Binding a strand edge and a nonpolar patch on a response regulator

An exposed strand edge offers backbone groups that need precisely placed hydrogen-bond partners, while a nonpolar patch needs side chains that fit its shape and displace water. The site on this target, a two-component system response regulator from Cyanophyceae, posed both problems side by side.

The target sequence, possibly a single domain of the protein: MIAEQFKPLHSELPHRLLVIEDSEEDYEMFMRVVNKNSIKCLIHHSETGEEALKFLQNSNKEKFPNPSLILLDLNLPGINGKKVLQKIKSDPFFNLIPVVIFSSSSHSKDIEDCYSKGANAYVIKPMNVILLEEYIKTILSHWLNVNTPCSKML

The starting design, a 68-residue minibinder: SAVYNMSVSPGEYFAIVAASLVLAESTDEATFERRLREVREEFPEAFKSGKVRDYVAYVVEEFRRRLQ

Here is the predicted structure of the unmutated complex.
């Protein structure tokens, strides 16, 4: 009965991605990259931090596996991205989910604050569209295909 | 293969994950059919979605392939 404390990670499950982003333009570009590169993932898009936190809590209440990756913009309406990050990383049900910050902010204070709160990576959105596509591909390839997720985060 | 490369609502998300678990955990047809029926009953609104129905069709085809 060892598995009763840890639900096994099922390699057959689709990669599960939560994107927390209020910009329709940025999300449309993100989805264009996903589709163009045949990246196989199941994506839920939350436009606000509150919606994202509710999604995670409902998923946990129903005992579904956590997302494989959370992509988080800092510039959100309502509850800001740093507070979303803090709430996720302070919660024992969610703290092992990889959270990658994807933000236009290059301020060193923002970067330091996010790493201090447990961000797994901080990626500055480039202004160049070609480079933006390459960054999204790299983030998704690493965190969904290369990274070994923690089984406890089920 | 590209069937689940998609942006979904919360209900669609959970239905697809549930169907994926049925595929991963079922080793016989009777268990598979029963558990998949339970997913349909739990997420009736999600099964109105073409995305969910396409994914479930993939799940059924993949399970049948494994029985061969």
């Amino acid at each position: 009965m060892i598995a009763e404390q840890f639900k096994p990670l099922h390699s057959e499950l689709p990669h599960r991605l939560l994107v927390i982003e209020d910009s329709e333009e940025d999300y449309e570009m993100f989805m264009r990259v996903v589709n163009k590169n045949s990246i196989k993932c199941l994506i839920h898009h939350s436009e606000t931090g509150e919606e994202a936190l509710k999604f995670l809590q409902n998923s946990n209440k129903e005992k579904f596996p956590n997302p494989s990756l959370i992509l988080l913009d800092l510039n959100l309406p309502g509850i800001n991205g740093k507070k979303v990050l803090q709430k996720i990383k302070s919660d024992p049900f969610f703290n092992l989910i990889p959270v990658v910050i994807f933000s236009s902010s290059s301020h060193s204070k923002d970067i330091e604050d996010c790493y201090s709160k447990g961000a797994n990576a901080y990626v500055i959105k480039p202004m160049n569209v070609i480079l933006l596509e390459e960054y999204i591909k790299t983030i998704l390839s690493h965190w969904l295909n290369v990274n070994t997720p923690c089984s406890k985060m089920l | 293969s590209a069937v689940y490369n998609m942006s979904v609502s919360p209900g669609e998300y959970f239905a697809i994950v549930a169907a994926s678990l049925v595929l991963a955990e079922s080793t016989d047809e009777a268990t598979f059919e029963r558990r998949l029926r339970e997913v349909r009953e739990e997420f009736p609104e999600a099964f109105k979605s073409g995305k969910v129905r396409d994914y479930v069709a993939y799940v059924v085809e993949e399970f049948r392939r494994r029985l061969q």

All structures and changes in binding described here came from computation, and none was measured. Target residues are always labelled as such, and all other residues and all mutations belong to the binder.

At the start, M6 and V8, on a short strand, formed backbone hydrogen bonds along target C41, I43 and H44. The first helix laid P10, Y13, F14 and V17 across a surface that included target L42, F55 and F64. Farther along, L21 met target H10 and L13, and R66 in the fourth helix formed a salt bridge with target E12. A script chose the mutations, and each candidate was built on and compared with the baseline, the best design up to that point.

M6Y+S20E underperformed the starting design in silico by a wide margin. On the strand, Y6 kept the backbone bond to target I43 but lost the one to target C41. In the first helix, E20 touched target P14 as well as target L13, placing a charge against nonpolar side chains. Either the shortened pairing or the misplaced charge could have been costly.

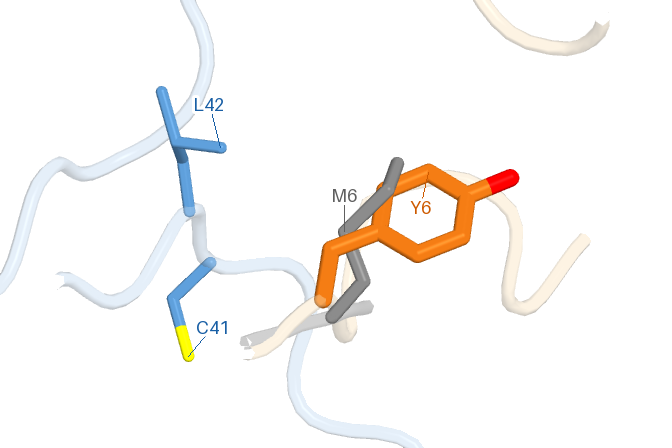
M6Y beside target C41 and L42, with the old side chain in gray, the new one in orange and target residues in blue. Dashes in these pictures mark polar contacts in a single prediction; the text goes by what most predictions agree on, which may be fewer bonds.

S20M+R66H was less likely to bind, by the model. M20 added contact with target P14, and H66 exchanged the salt bridge for packing against target F6, K7 and L9. Meanwhile L21 came away from target H10 and L13. The new contacts apparently did not make up for those lost.

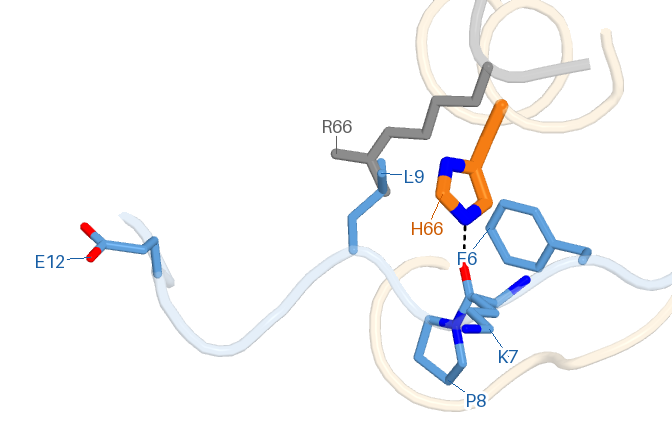
R66H with target F6, K7, P8, L9 and E12.

L21V+R66D underperformed in silico. The shorter V21 left target H10 and only grazed target L13, while D66, now carrying the same charge as target E12, found no lasting partner. Packing and a salt bridge disappeared together, so their costs could not be separated.

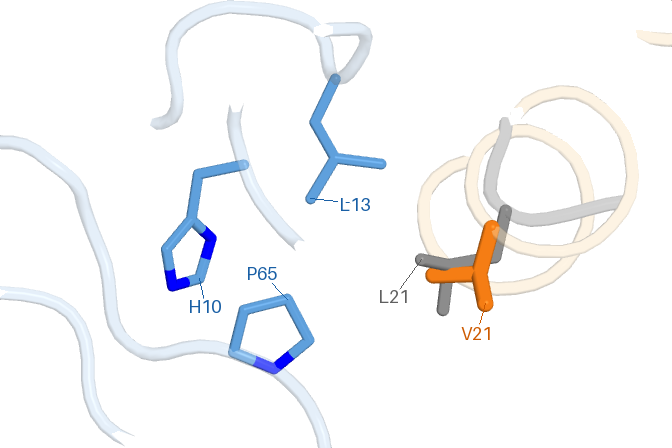
L21V near target H10, L13 and P65.

With A18V+A24P, the model rated binding far less likely. These first-helix alanines had rested against target F64 and E12, respectively. The candidate could not be placed reliably on the target, so there were no new contacts to interpret. Proline lacks the amide hydrogen that a helix uses, and valine favors helices less than alanine does, so a disturbed helix was one possible cause.

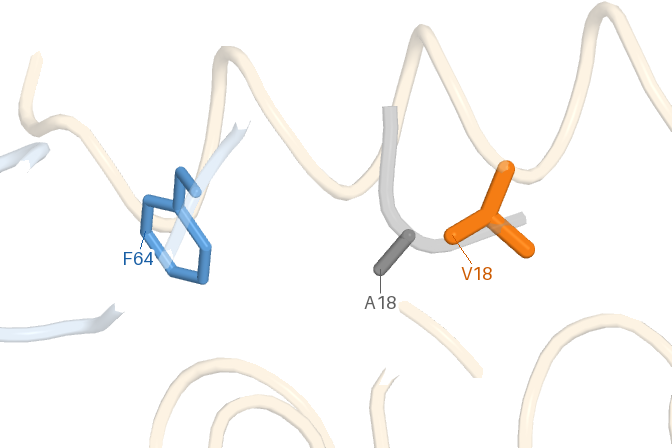
A18V next to target F64.

I16L+L21E underperformed heavily in silico. In the first helix, L16 still lay against target L42, although V8 lost its own contact there. E21 only brushed target L13 and P65, where leucine had packed against target H10 and L13. A carboxylate probably suited these nonpolar neighbors poorly, but the altered branching at position 16 may also have mattered.

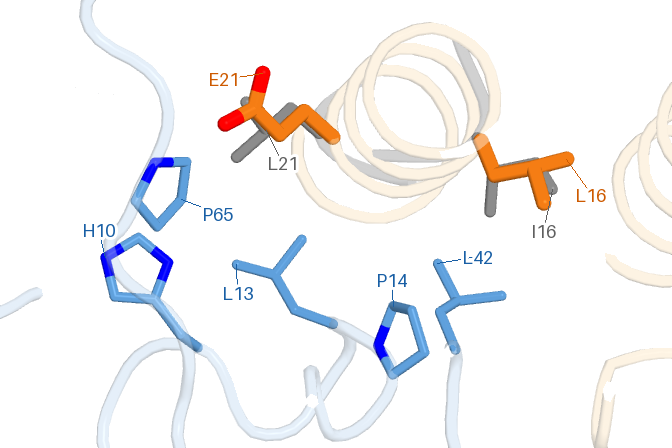
L21E and I16L among target H10, L13, P14, L42 and P65.

I16V+V17Y lowered the modelled likelihood of binding. V16 stayed on target L42, and Y17 kept the valine's contacts with target R16, F64 and P65 while reaching target L13 and P14. However, L21 and E25 both lost target H10. The large ring may have shifted the helix, though the contacts gave no clear explanation.

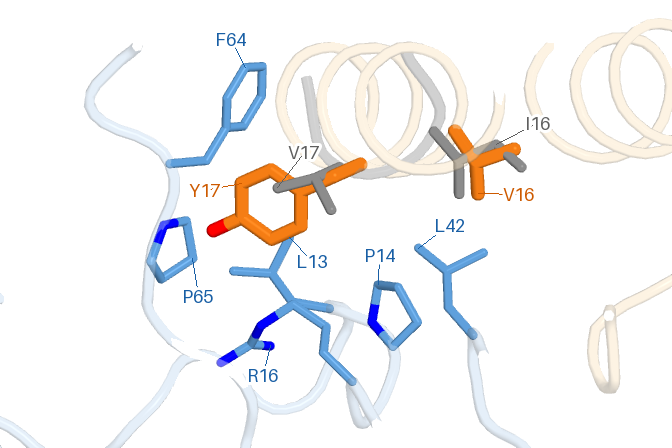
V17Y and I16V with target L13, P14, R16, L42, F64 and P65.

A2P+E25D outperformed the starting design in silico and became the baseline. A2, in the N-terminal loop, had skimmed target K40, and E25, in the first helix, had touched target H10. Neither replacement held a steady contact. The gains lay elsewhere: V3 settled on target L42, and N5 met target V34 and hydrogen-bonded to target N35. Proline may have helped by restricting the loop, but neither mutation was tested alone.

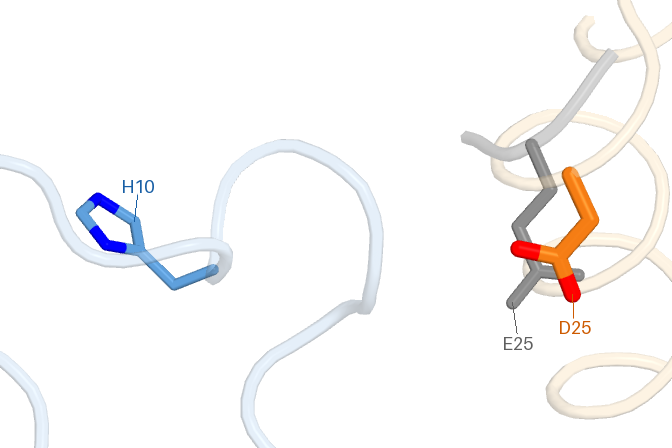
E25D near target H10.

L21A+L23I was less likely to bind than this new baseline, by the model. A21 scarcely reached target L13, and I23, also in the first helix, gave up a faint contact with target E12. V3 also lost target P14 and L42, and N5 its bond to target N35, suggesting a looser fit at both helix and loop.

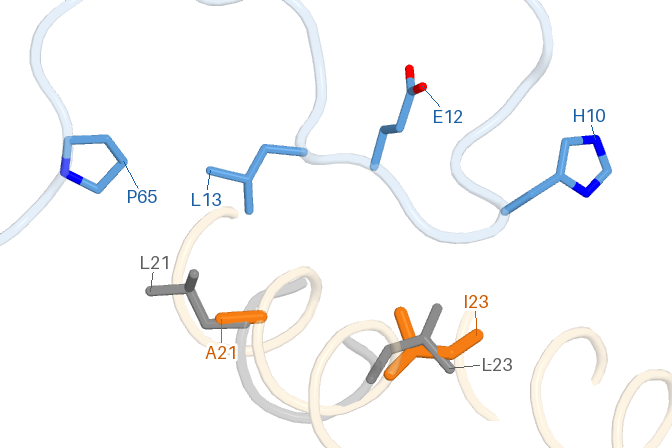
L21A and L23I with target H10, E12, L13 and P65.

In silico, S7N+I16L greatly underperformed the baseline. On the strand, N7 preserved the serine's hydrogen bond to target Y27 but packed against that ring instead of target M31. L16 remained on target L42. The far end of the first helix picked up target F6, while V3 slipped off target P14 and L42. I16L had now appeared in two large setbacks, which cast suspicion on it without isolating it.

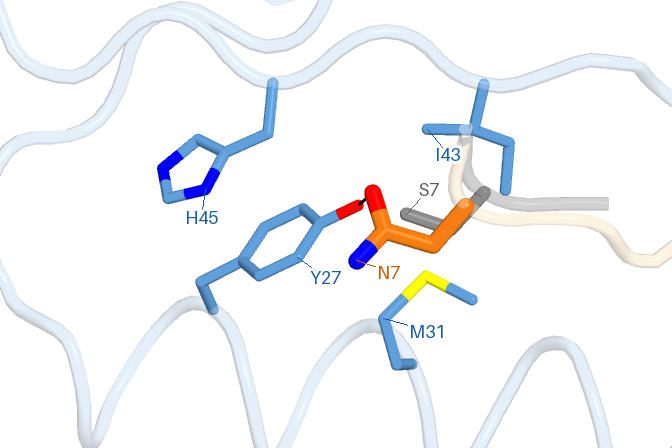
S7N among target Y27, M31, I43 and H45.

V3I+P10A was more likely to bind, by the model, and both mutations were carried forward. I3 covered target P14, C41 and L42 as valine had, though without the backbone bond to target C41. A10 kept target F55 but no longer packed against target H44, and Y4 gained a hydrogen bond to target K40. These mixed changes did not readily explain the gain; isoleucine may simply have filled its nonpolar site better.

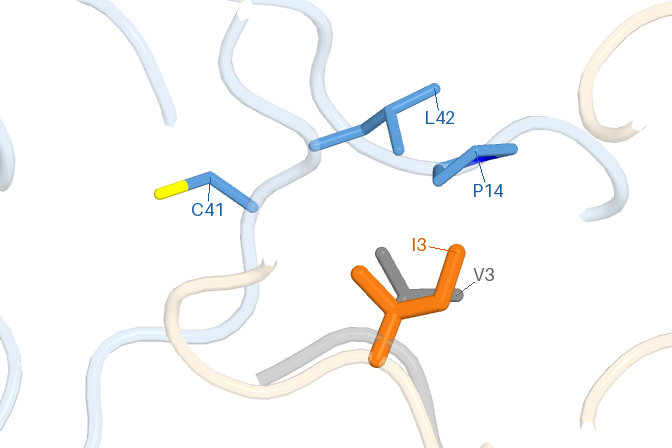
V3I against target P14, C41 and L42.

N5G+F14Y outperformed the baseline in silico and replaced it. G5 gave up the asparagine's packing against target V34, N35 and S38, but kept the backbone pairing with target I39 and extended it to target C41, to which I3 also bonded again. Y14 retained target F55, S59 and F64, adding contact with target N58 and a hydrogen bond to the backbone of target F55. Glycine's flexibility may have let the loop follow the strand edge more closely, although this candidate could not divide the credit.

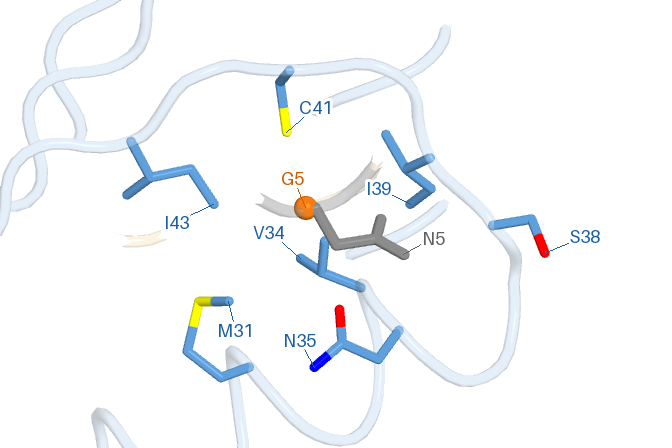
N5G with target M31, V34, N35, S38, I39, C41 and I43.

S1Y+V8Y made binding less likely, by the model. At the N terminus, Y1 made only glancing contacts, much as serine had. Y8 reproduced the valine's backbone bonds and its packing against target L42, but I3 lost its hold on target C41 and L42. The added aromatic bulk may have displaced the loop.

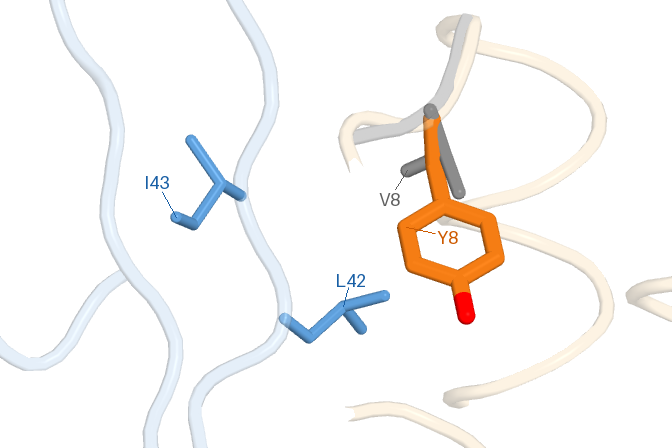
V8Y beside target L42 and I43.

I3L+A10P underperformed the baseline in silico. L3 kept target P14 and the backbone bond to target C41, but stopped packing against target C41 and L42, and G5 lost its bond to target C41. The restored proline touched target H44 but lacked the backbone hydrogen bond that A10 had by then formed with it. Both leucine's different shape and proline's missing amide hydrogen were plausible causes.

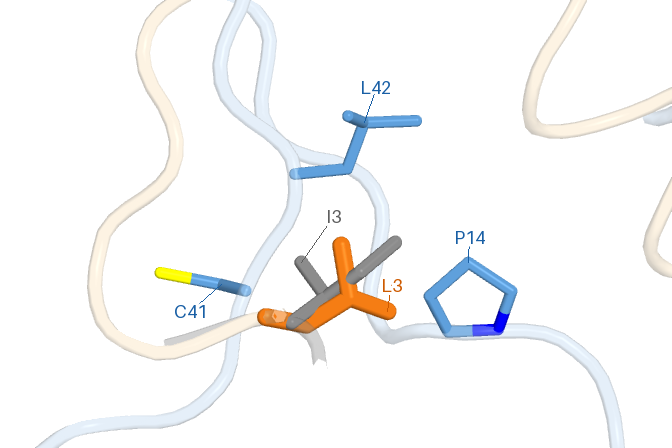
I3L against target P14, C41 and L42.

The model judged M6Y+Y13W less likely to bind. W13 kept the tyrosine's partners and added target L17, I43 and P67. Yet Y6 again lost the backbone bond to target C41, and I3, A10 and Y14 lost hydrogen bonds too. Broader packing seemingly failed to repay the disrupted bonding, though tryptophan's own effect remained unknown.

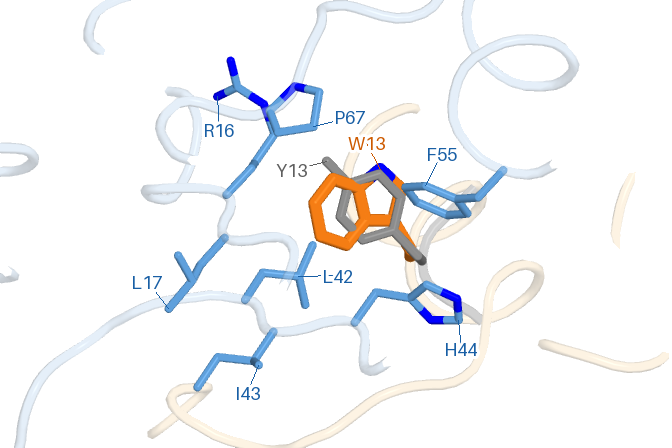
Y13W among target R16, L17, L42, I43, H44, F55 and P67.

S1K+F43E underperformed in silico. K1 lost the serine's light touch on target P14. F43, in a loop after the second helix, had leaned on target F64, whereas E43 had no stable contact, and the bond from G5 to target C41 also disappeared. Replacing an aromatic partner with an acid near target E62, where E42 already brought a like charge, was probably unfavorable.

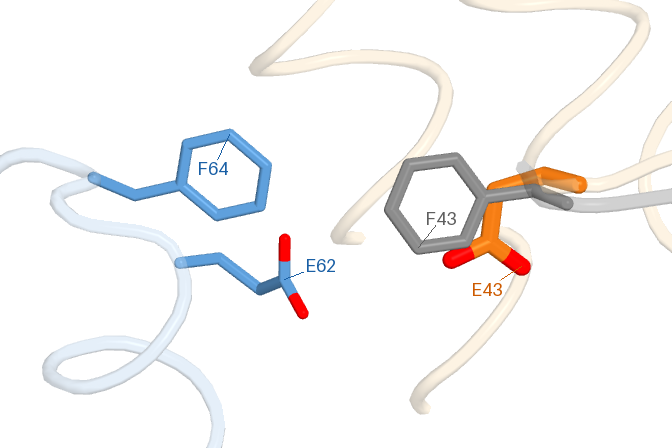
F43E near target E62 and F64.

For V8I+F43R, binding was less likely, by the model. I8 made the same contacts as valine. R43 left target F64 for a salt bridge with target E62, and E42 no longer sat close to that acid. Against this, I3 and G5 both lost their backbone bonds to target C41. Better charge pairing appeared insufficient to offset the lost packing and hydrogen bonds.

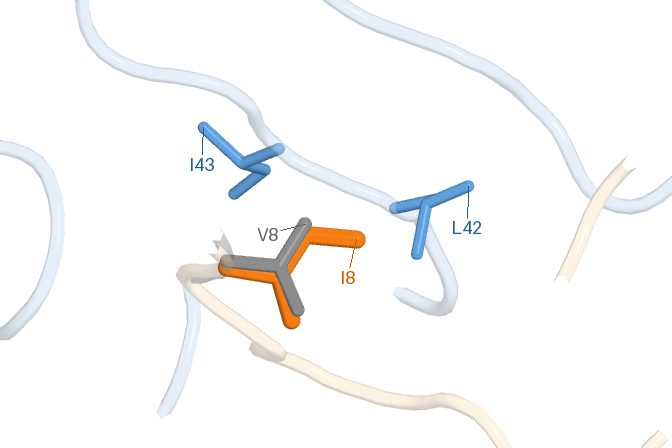
V8I beside target L42 and I43.

S7N+Y14F performed about level with the baseline in silico and was not kept. N7 again held the hydrogen bond to target Y27, while F14 lost target N58 and the bond to the backbone of target F55. Unless the mutations offset each other, the tyrosine hydroxyl mattered little. That pointed indirectly to N5G in the gain from N5G+F14Y, and to I16L in the loss from S7N+I16L.

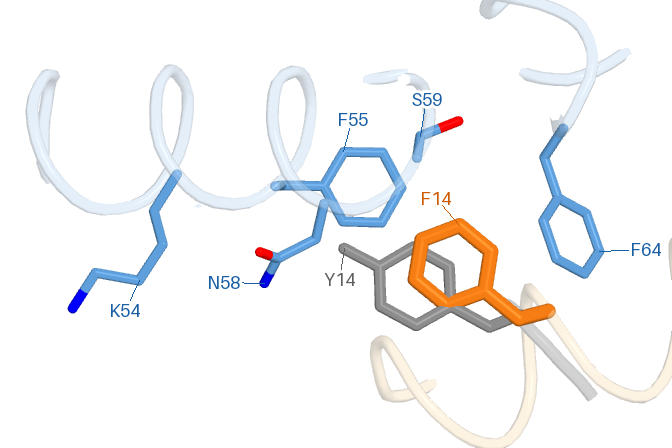
Y14F with target K54, F55, N58, S59 and F64.

A24M+R66E was about as likely to bind, by the model, and the baseline stayed. M24 spread from target E12 onto target S11 and L13, while E66 lost the salt bridge and only skimmed target S11. Either the bridge contributed little or methionine compensated for it, so the earlier losses involving R66 could not be blamed on the bridge alone.

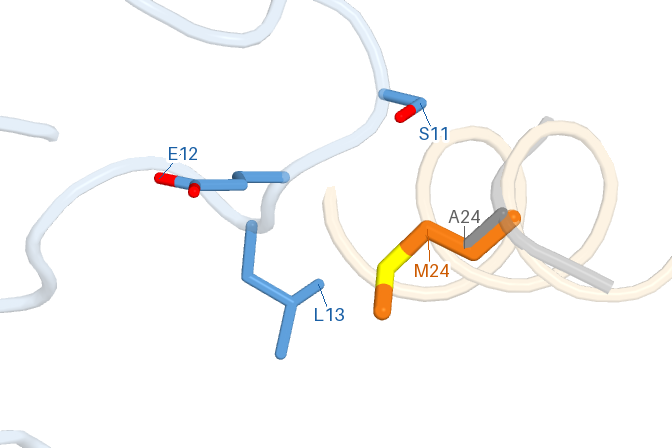
A24M against target S11, E12 and L13.

V8S+L21W underperformed sharply in silico. S8 kept the backbone bonds and added a hydrogen bond to the backbone of target I43, but no longer covered target L42. W21 kept target F64 and traded target L13 for target P65, as S20 moved against target L13. Losing nonpolar packing at position 8 or forcing in a bulky ring at position 21 could each have contributed.

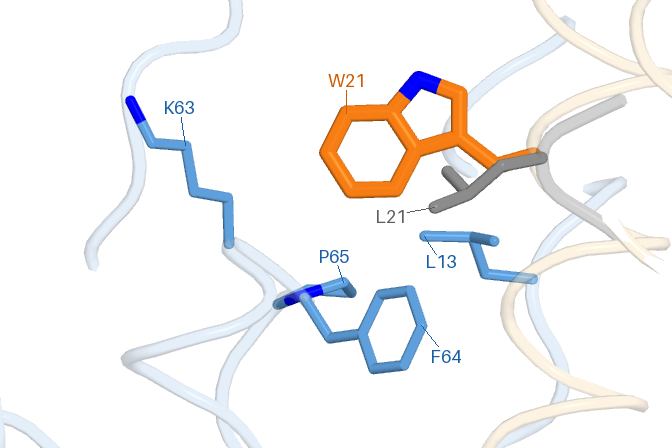
L21W among target L13, K63, F64 and P65.

The best design overall was the baseline reached with N5G+F14Y, which carried A2P+V3I+N5G+P10A+F14Y+E25D. It far outperformed the starting design in silico, and its interface was predicted with confidence.

Its sequence: SPIYGMSVSAGEYYAIVAASLVLADSTDEATFERRLREVREEFPEAFKSGKVRDYVAYVVEEFRRRLQ

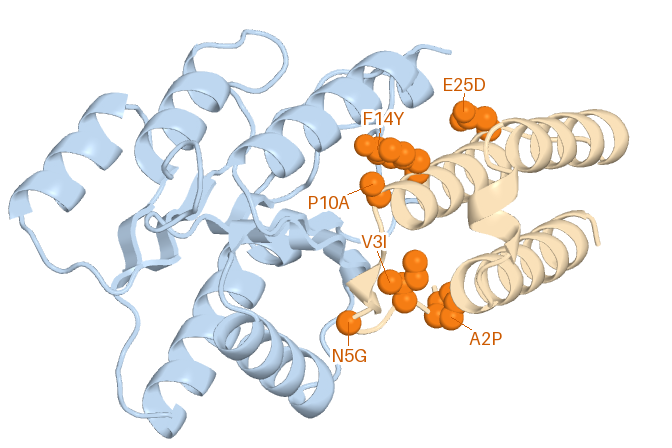
The whole final complex, with the target in pale blue, the binder in pale orange and side chains that differ from the start as orange spheres.

The predictions favored a binder whose backbone followed the target's strand edge, with I3, G5, M6, V8 and A10 hydrogen-bonding along target I39, C41, I43 and H44. The preferred arrangement had branched nonpolar side chains at positions 3 and 8 against target L42, small residues at 5 and 10, methionine at 6, and a small polar group at 7 for target Y27. Beside the strand, they favored aromatic rings at 13 and 14 over target F55, and nonpolar cover from I16 on target L42, from V17, A18 and F43 on target F64, and from L21 on target L13 and F64. The Y14 hydroxyl and the R66 salt bridge appeared more negotiable.

Because mutations came in pairs, the warnings about single positions remained inferences. The predictions disfavored candidates with tyrosine at 6 or 8, serine at 8, leucine at 16, a charge at 43, helix-straining residues at 18 and 24, or any of the smaller, charged or bulkier replacements tried for L21. Above all, they favored keeping the backbone pairing and the snug nonpolar packing intact over adding bulk to reach more of the target.